Mutating a minibinder against a TerB family protein

The target was a TerB family tellurite resistance protein from Candidatus Hydrogenedentes, or possibly one domain of it.

Target sequence: MLERLNRHEQRCLMELLVYLTRADHTVMEAKREMLREYSELLEVELDSLDKTLTPEEVVPQFQSPASRVIVLQELFRLARLDGNFTIIEQSVLLDIASMMGFPMELVQKIETWVVDGLEWTLRGEDLLDEAAHTILRKA

Starting binder sequence: NLAGMSKEELLEFFEEQAEEGEIEIIENYKKYKEDEEFDFDFDEEFDEEEYEEALEEAIEANEKRLKRRKKWVENQ

This is the structural model for those sequences.
């Protein structure tokens, strides 16, 4: 889905991702690792970003409904990654969604989709753990 | 669940969220300042004035988000 963003939008996404992780001054290592993965995937160096930009300045750069959905999906994915969705992260995410023009019902559908995807991935990891205790055991 | 709340319930929820958010901002600032003063070993110089300005900006941003949130509720 990220390939549907143009190069400028990819940089703007990185600006919002970094803003979200810095909003409460408590950045978990899992979120730092995910930021590095985004930086590599999008080929956007974290040091090249403008740390002074606010969501009010960045949100207008997304001019299509599809790009706004994709951005919100990625922001929710980052915030929810480690199960530590803080009050400040939620406040910032909902503020961005309101600036993008989303009705609350659609924001909740997007968040639910993200949560379902994360749970699906965890269930896959559970199968790996089950297999480790079940197959290829020594006699 | 936001979708199932009345406008009155949403307004109360967001006001509580903003109150809890301000407390969290202040507590996180205290933690950050303590870590910087105790374990200072960076390329960048620690600047207490910059941290205090960042704290004030975070509190103002939290208040602005609440105001925008209330308008968002009214427009639903």
């Amino acid at each position: 889905m990220l390939e549907r963003l143009n190069r400028h939008e990819q940089r703007c996404l990185m600006e919002l991702l970094v803003y979200l992780t810095r909003a409460d001054h408590t950045v978990m290592e899992a979120k730092r690792e995910m930021l590095r993965e985004y930086s590599e995937l999008l080929e956007v160096e974290l040091d090249s970003l403008d740390k002074t930009l606010t969501p009010e300045e960045v949100v207008p750069q997304f001019q299509s409904p599809a790009s706004r959905v994709i951005v919100l999906q990625e922001l929710f994915r980052l915030a929810r990654l480690d199960g530590n969705f803080t009050i400040i992260e939620q406040s910032v995410l909902l503020d961005i969604a309101s600036m993008m023009g989303f009705p609350m019902e659609l924001v909740q559908k997007i968040e639910t989709w993200v949560v379902d995807g994360l749970e699906w991935t965890l269930r896959g990891e559970d199968l790996l753990d089950e297999a480790a205790h079940t197959i290829l055991r020594k006699a | 669940n936001l979708a199932g709340m009345s406008k009155e319930e949403l307004l109360e929820f967001f006001e509580e969220q903003a109150e809890e958010g301000e407390i969290e901002i202040i507590e996180n600032y205290k933690k950050y300042k303590e870590d910087e003063e105790f374990d200072f070993d960076f390329d960048e110089e620690f600047d207490e004035e910059e941290y205090e300005e960042a704290l004030e900006e975070a509190i103002e941003a939290n208040e602005k988000r609440l105001k925008r949130r209330k308008k968002w509720v009214e427009n639903q």

Nothing was measured in a lab: every structure and effect described here was a computational prediction.

Round 1 made the mutation F13->N in the binder's first helix, where the phenylalanine had no steady contact with the target. Predicted binding was weaker, so the starting design remained the current lead. The asparagine found no partner either. Elsewhere, binder N28 gained a hydrogen bond to target T26, and binder A3 lost its backbone hydrogen bond to target Q108. The ring may have supported the binder's own fold.

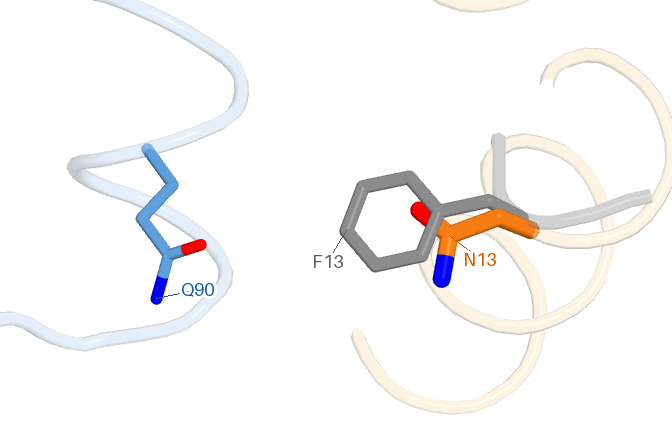
F13->N near target Q90, with the old side chain gray, the new one orange and the target blue, as in the other close-ups. The close-ups each come from a single predicted structure, whose polar contacts are dashed; some don't hold up in repeat predictions, and the text doesn't count them.

Round 2 tried V73->Y in the second helix, where the valine rested against target M104. The predicted effect was strongly negative. Tyrosine only grazed M104, binder Q76 lost its packing there, and the binder's N-terminus traded hydrogen bonds to target Q108 for ones to E111. A large ring probably fitted poorly where a compact side chain had sat.

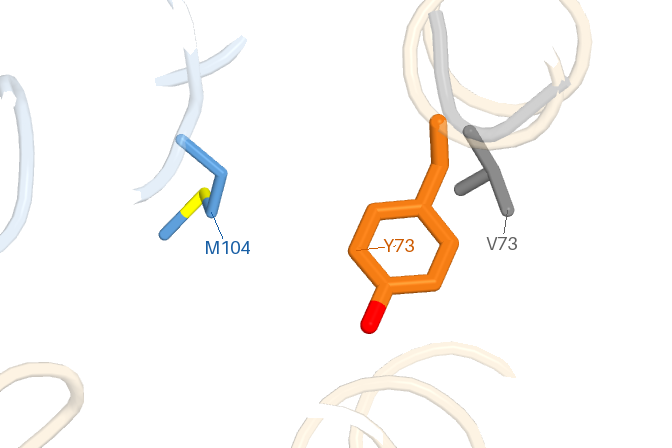
V73->Y beside target M104.

Round 3 combined L11->K, N28->R and E63->Q. Of the old residues, only N28 in the first helix engaged the target, hydrogen bonding to the backbone of D24 and lying against T26. The set was predicted to diminish binding. R28 formed a salt bridge with target D24 in place of those contacts, while the other two positions stayed out of contact. The charge pair may have been a poor trade, though any of the three mutations could have been responsible.

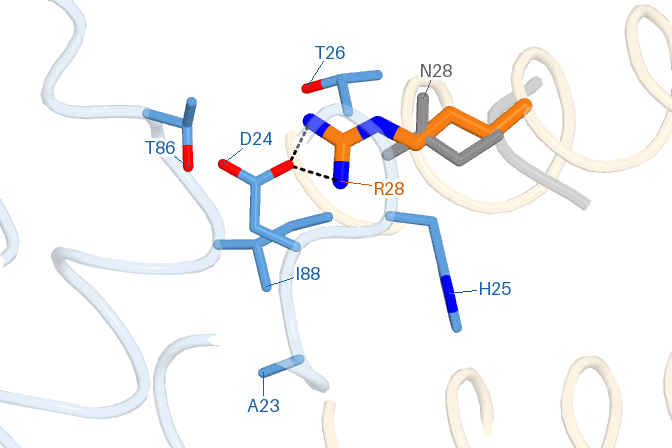
N28->R among target D24, H25, T26 and I88.

Round 4 introduced E20->Q, R65->L and W72->Y. Binder E20 had only brushed target I87. On the second helix, R65 had hydrogen bonded to target S91 and lain across V92 and D95, while W72 had nestled among target L94, S98, M104 and V107 and hydrogen bonded to the F102 backbone. The variant was expected to be a much weaker binder. It could not be placed reliably on the target, plausibly because two well-connected side chains changed at once.

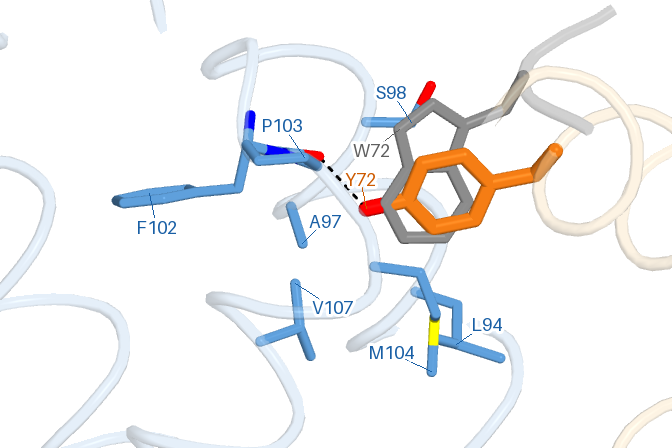
W72->Y with target L94, S98, F102, M104 and V107.

Round 5 made the single mutation R68->K in the second helix, where arginine formed salt bridges with target E56 and D95. Predicted binding was far weaker, and no dependable bound arrangement emerged. Since lysine kept the positive charge, charge alone was apparently insufficient. Arginine's longer reach and broad guanidinium group may have been needed to engage both acids.

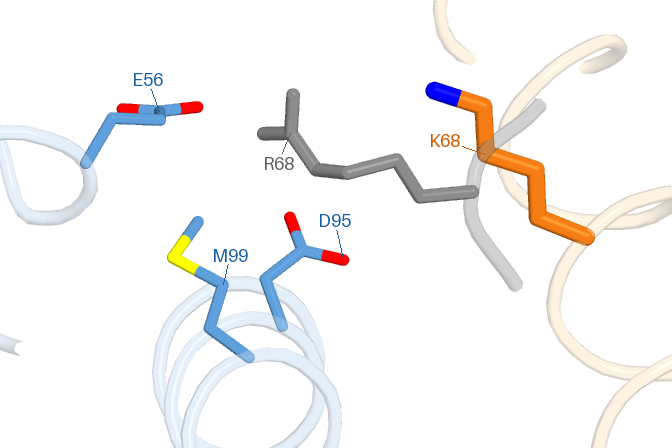
R68->K with target E56, D95 and M99.

In round 6, Q76->Y replaced the binder's last residue, which touched target M104 and hydrogen bonded to its backbone. The predicted effect was negative. Tyrosine lay against target M104 and E105 without that bond, while binder N28 gained a hydrogen bond to target D24. The added packing seemingly did not make up for the glutamine's hold on the backbone.

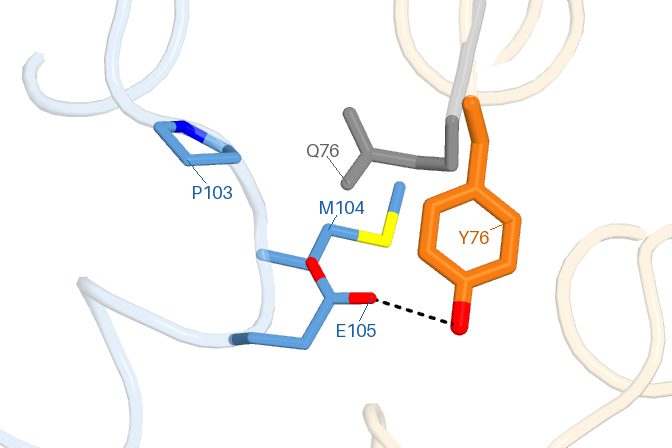
Q76->Y next to target P103, M104 and E105.

Round 7 tested L10->Q in the first helix, where leucine also touched target M104. This was predicted to boost binding, and the variant became the current lead. Glutamine kept the contact. Binder A3 settled against target M104 and lost its backbone bond to Q108, and binder R69 reached target D95. A polar side chain may have suited a partly exposed site, but the contacts did not clearly explain the gain.

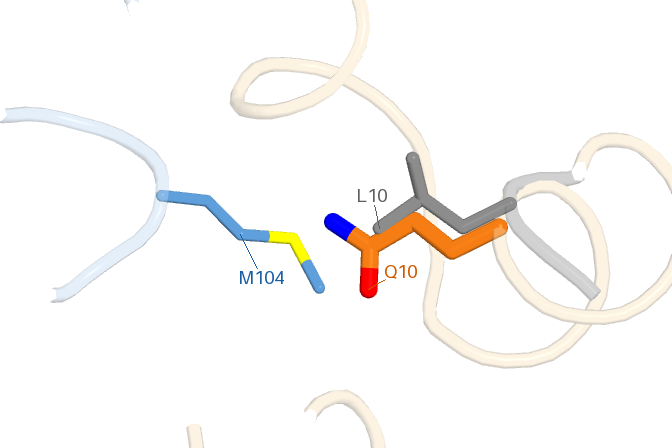
L10->Q beside target M104.

Round 8 made N1->S at the binder's first residue, which hydrogen bonded to target Q108. Predicted binding was essentially unchanged, and the mutation was not kept. Serine also bonded to Q108, suggesting that either small polar residue could serve.

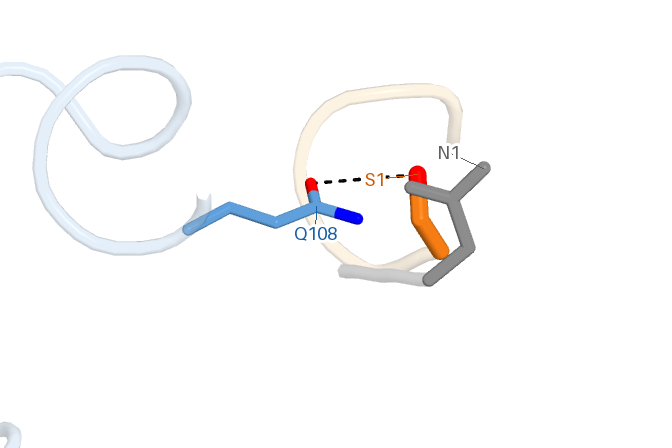
N1->S beside target Q108.

Round 9 brought together Q17->L, Y29->F and K64->R. Q17, in the first helix, had hydrogen bonded to target Q90 and touched S91, whereas the other two had no steady partners. Binding was predicted to be weaker than for the current lead. L17 lay against target I87, Q90 and S91, F29 met target H25, and R64 formed a salt bridge with target E56. More contacts thus did not mean a better prediction. The lost hydrogen bond was one possible cause, but it was not tested alone.

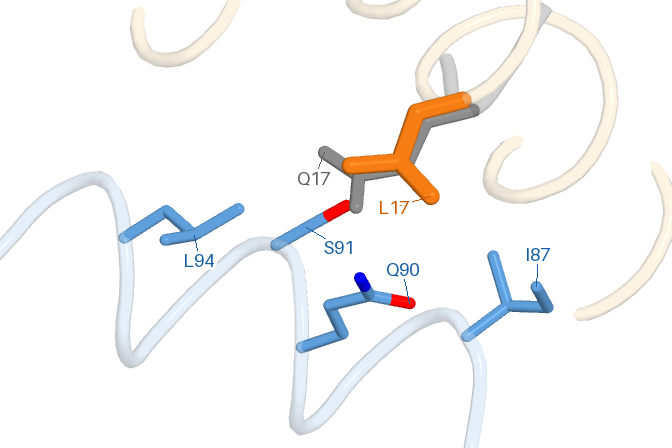
Q17->L among target I87, Q90, S91 and L94.

Round 10 changed the loop between the binder's helices with F38->I, F40->W and F42->Q. F40 had leaned on target R22, while F38 and F42 had just skimmed target H25 and R32, respectively. The predicted effect was neutral, and the current lead stayed. None of the replacements held a steady contact, so these rings probably contributed little at this stage.

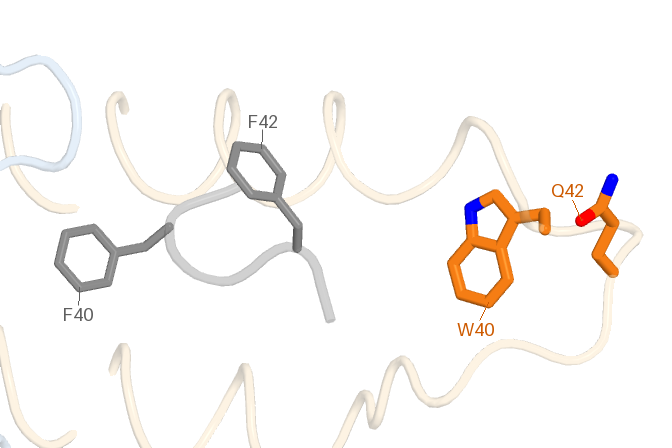
F42->Q and F40->W, with the old binder laid onto the new pose and no target residue close enough to draw.

Round 11 applied E20->L, D41->N and R65->N. Binder E20 had lightly touched target I87, and loop residue D41 had grazed target R22 and K51. R65 had held its hydrogen bond to target S91 and its contacts with V92 and D95. The combination was predicted to diminish binding sharply. L20 packed against target I87, N41 had no steady partner, and N65 retained only target D95, against which binder R68 gained packing and R69 lost it. As in round 4, removing the long arginine was a plausible but unisolated cause.

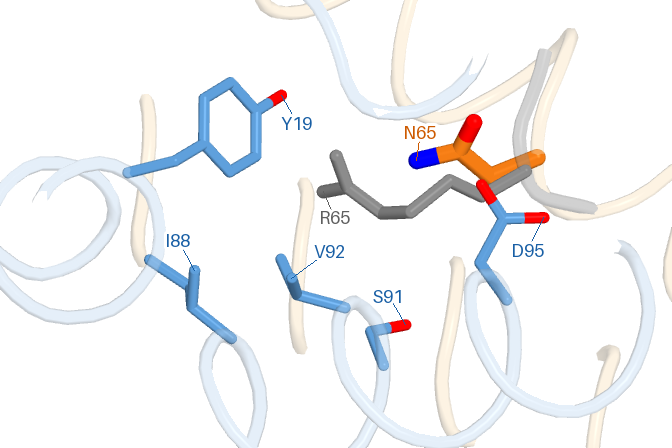
R65->N with target S91, V92 and D95 among the surrounding residues.

Round 12 tried F40->T alone, replacing the loop ring that rested on target R22. Predicted binding stayed about level, and the phenylalanine was retained. Threonine made no lasting contact, which agreed with round 10 in suggesting that this interaction was dispensable.

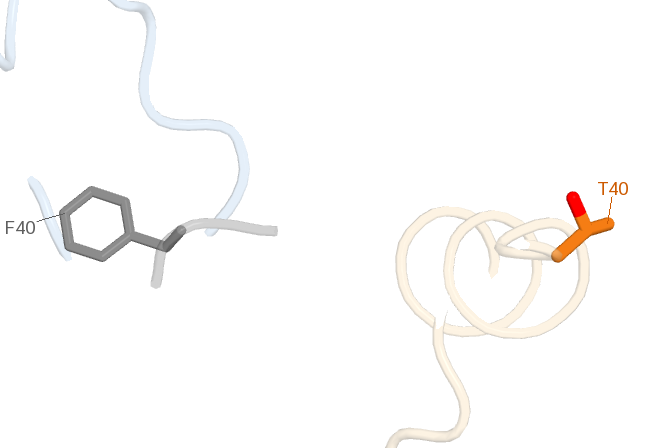
F40->T, with the old binder superposed on the new pose and no target residue near enough to show.

Round 13 combined G21->A in the first helix, D41->L in the loop and A58->D in the second helix. All three old residues had made only glancing contacts: G21 with target I87 and I88, D41 with target R22 and K51, and A58 with target H25. The variant was expected to be a stronger binder and became the current lead, with Q10 carried along. A21 packed against target I87, L41 lay among target V18, R32 and L35, and D58 hydrogen bonded to target H25. Binder Y29 also bonded to H25, and binder Q17 and E24 reached I87, although Q17 lost its packing against target S91, as did binder R69 against D95. Covering hydrophobic surface and giving the histidine polar partners may both have helped, but the credit could not be divided.

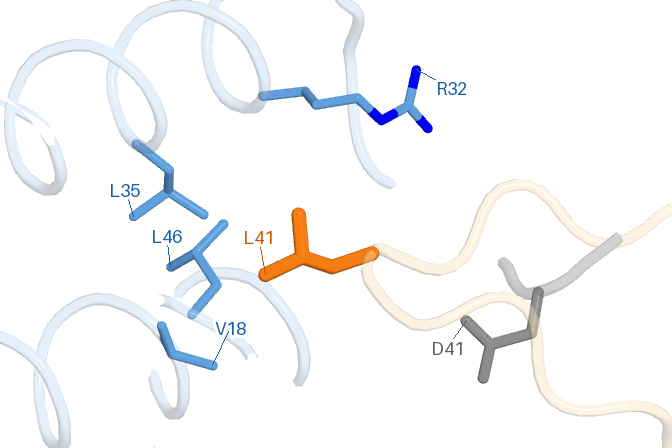
D41->L with target V18, R32, L35 and L46, the old binder laid onto the new pose.

Round 14 made Y29->L, R68->E and Q76->Y. Binder Y29 had hydrogen bonded to target H25, R68 had bridged target E56 and D95 while touching M99, and Q76 had bonded to the target's M104 backbone. The predicted effect was strongly negative. The binder shifted, with L29 moving to target Y19 and R22, E68 losing steady contact, and Y76 touching target M104 but bonding to Q108. The binder's N-terminal contacts also rearranged, and A21 left target I87. Repulsion between the new glutamate and the two target acids likely contributed, though Q76->Y had already been unfavorable alone.

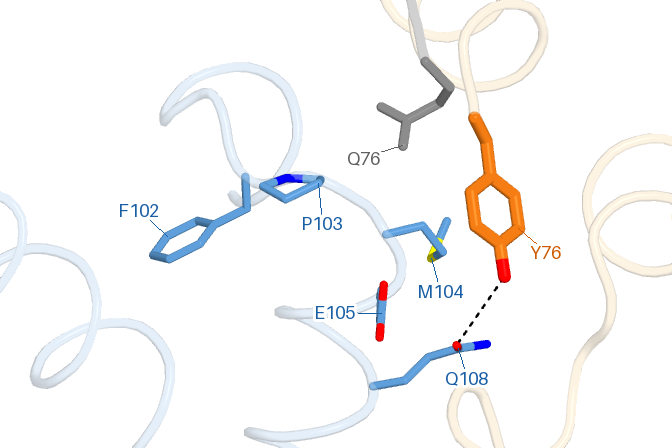
Q76->Y near target P103, M104, E105 and Q108.

Round 15 tested Q10->M, E44->S and Q76->F. Binder Q10 and Q76 had both touched target M104, the latter with its backbone hydrogen bond, and loop residue E44 had formed a salt bridge with target K51. Predicted binding was much weaker. M10 still met M104, but S44 had no partner and F76 lay on target P103 instead. Losing two polar links, and returning position 10 to a hydrophobic residue, could each have played a part.

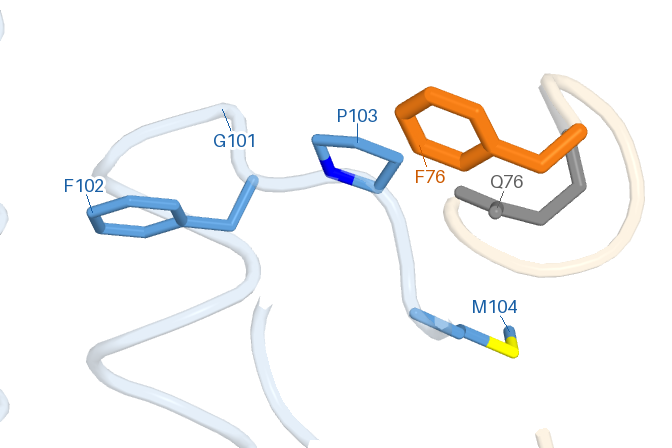
Q76->F alongside target G101, F102, P103 and M104.

Round 16 introduced I25->Y, R69->S and W72->T. Binder I25 had rested on target I88, R69 had hydrogen bonded to target S91, and W72 had covered target L94, A97, S98, M104 and V107 while bonding to the F102 backbone. This was expected to be a far weaker binder, and its position on the target could not be predicted with confidence. Threonine was probably too small to stand in for tryptophan, although the other two mutations may have added to the loss.

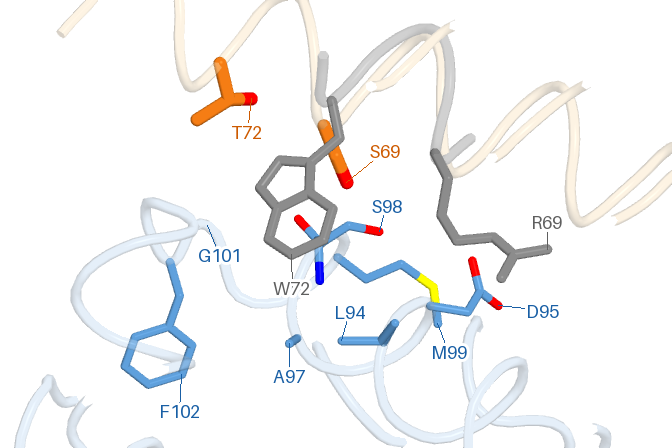
W72->T and R69->S near target L94, D95, A97, S98 and F102, with the variant laid onto the earlier design's pose.

The best design overall came from round 13 and carried L10->Q, G21->A, D41->L and A58->D. Its predicted binding was stronger than that of the starting design, and its interface was modelled with confidence.

Final binder sequence: NLAGMSKEEQLEFFEEQAEEAEIEIIENYKKYKEDEEFDFLFDEEFDEEEYEEALEEDIEANEKRLKRRKKWVENQ

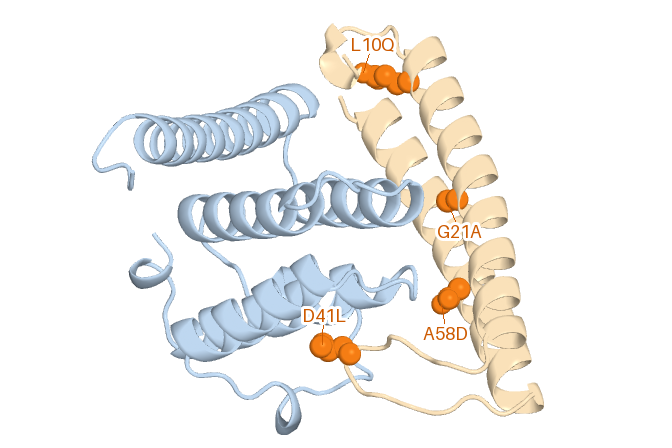
The whole final complex, with the target pale blue, the binder pale orange and the side chains that differ from the start as orange spheres.

Taken together, the predictions favored a binder whose second helix offered arginine at 68 to target E56 and D95, and a compact hydrophobic residue at 73 to target M104. They also favored glutamine at 76, bonded to the M104 backbone, and glutamine over leucine at 10. Single mutations supported each of these choices. Arginine at 65, reaching target S91, and tryptophan at 72, covering the patch around target L94 and V107, also appeared central, though they were only ever changed alongside other residues.

Beyond that core, the predictions favored, as a group, alanine at 21 against target I87, leucine at 41 against target V18 and L35, and aspartate at 58 beside target H25. Binder positions 1, 38, 40 and 42 tolerated the substitutions tried, although F42 packed more extensively in the final design. The changes to avoid were lysine or, probably, an acid at 68, aromatic rings at 73 or 76, and trading an established hydrogen bond for extra hydrophobic contact.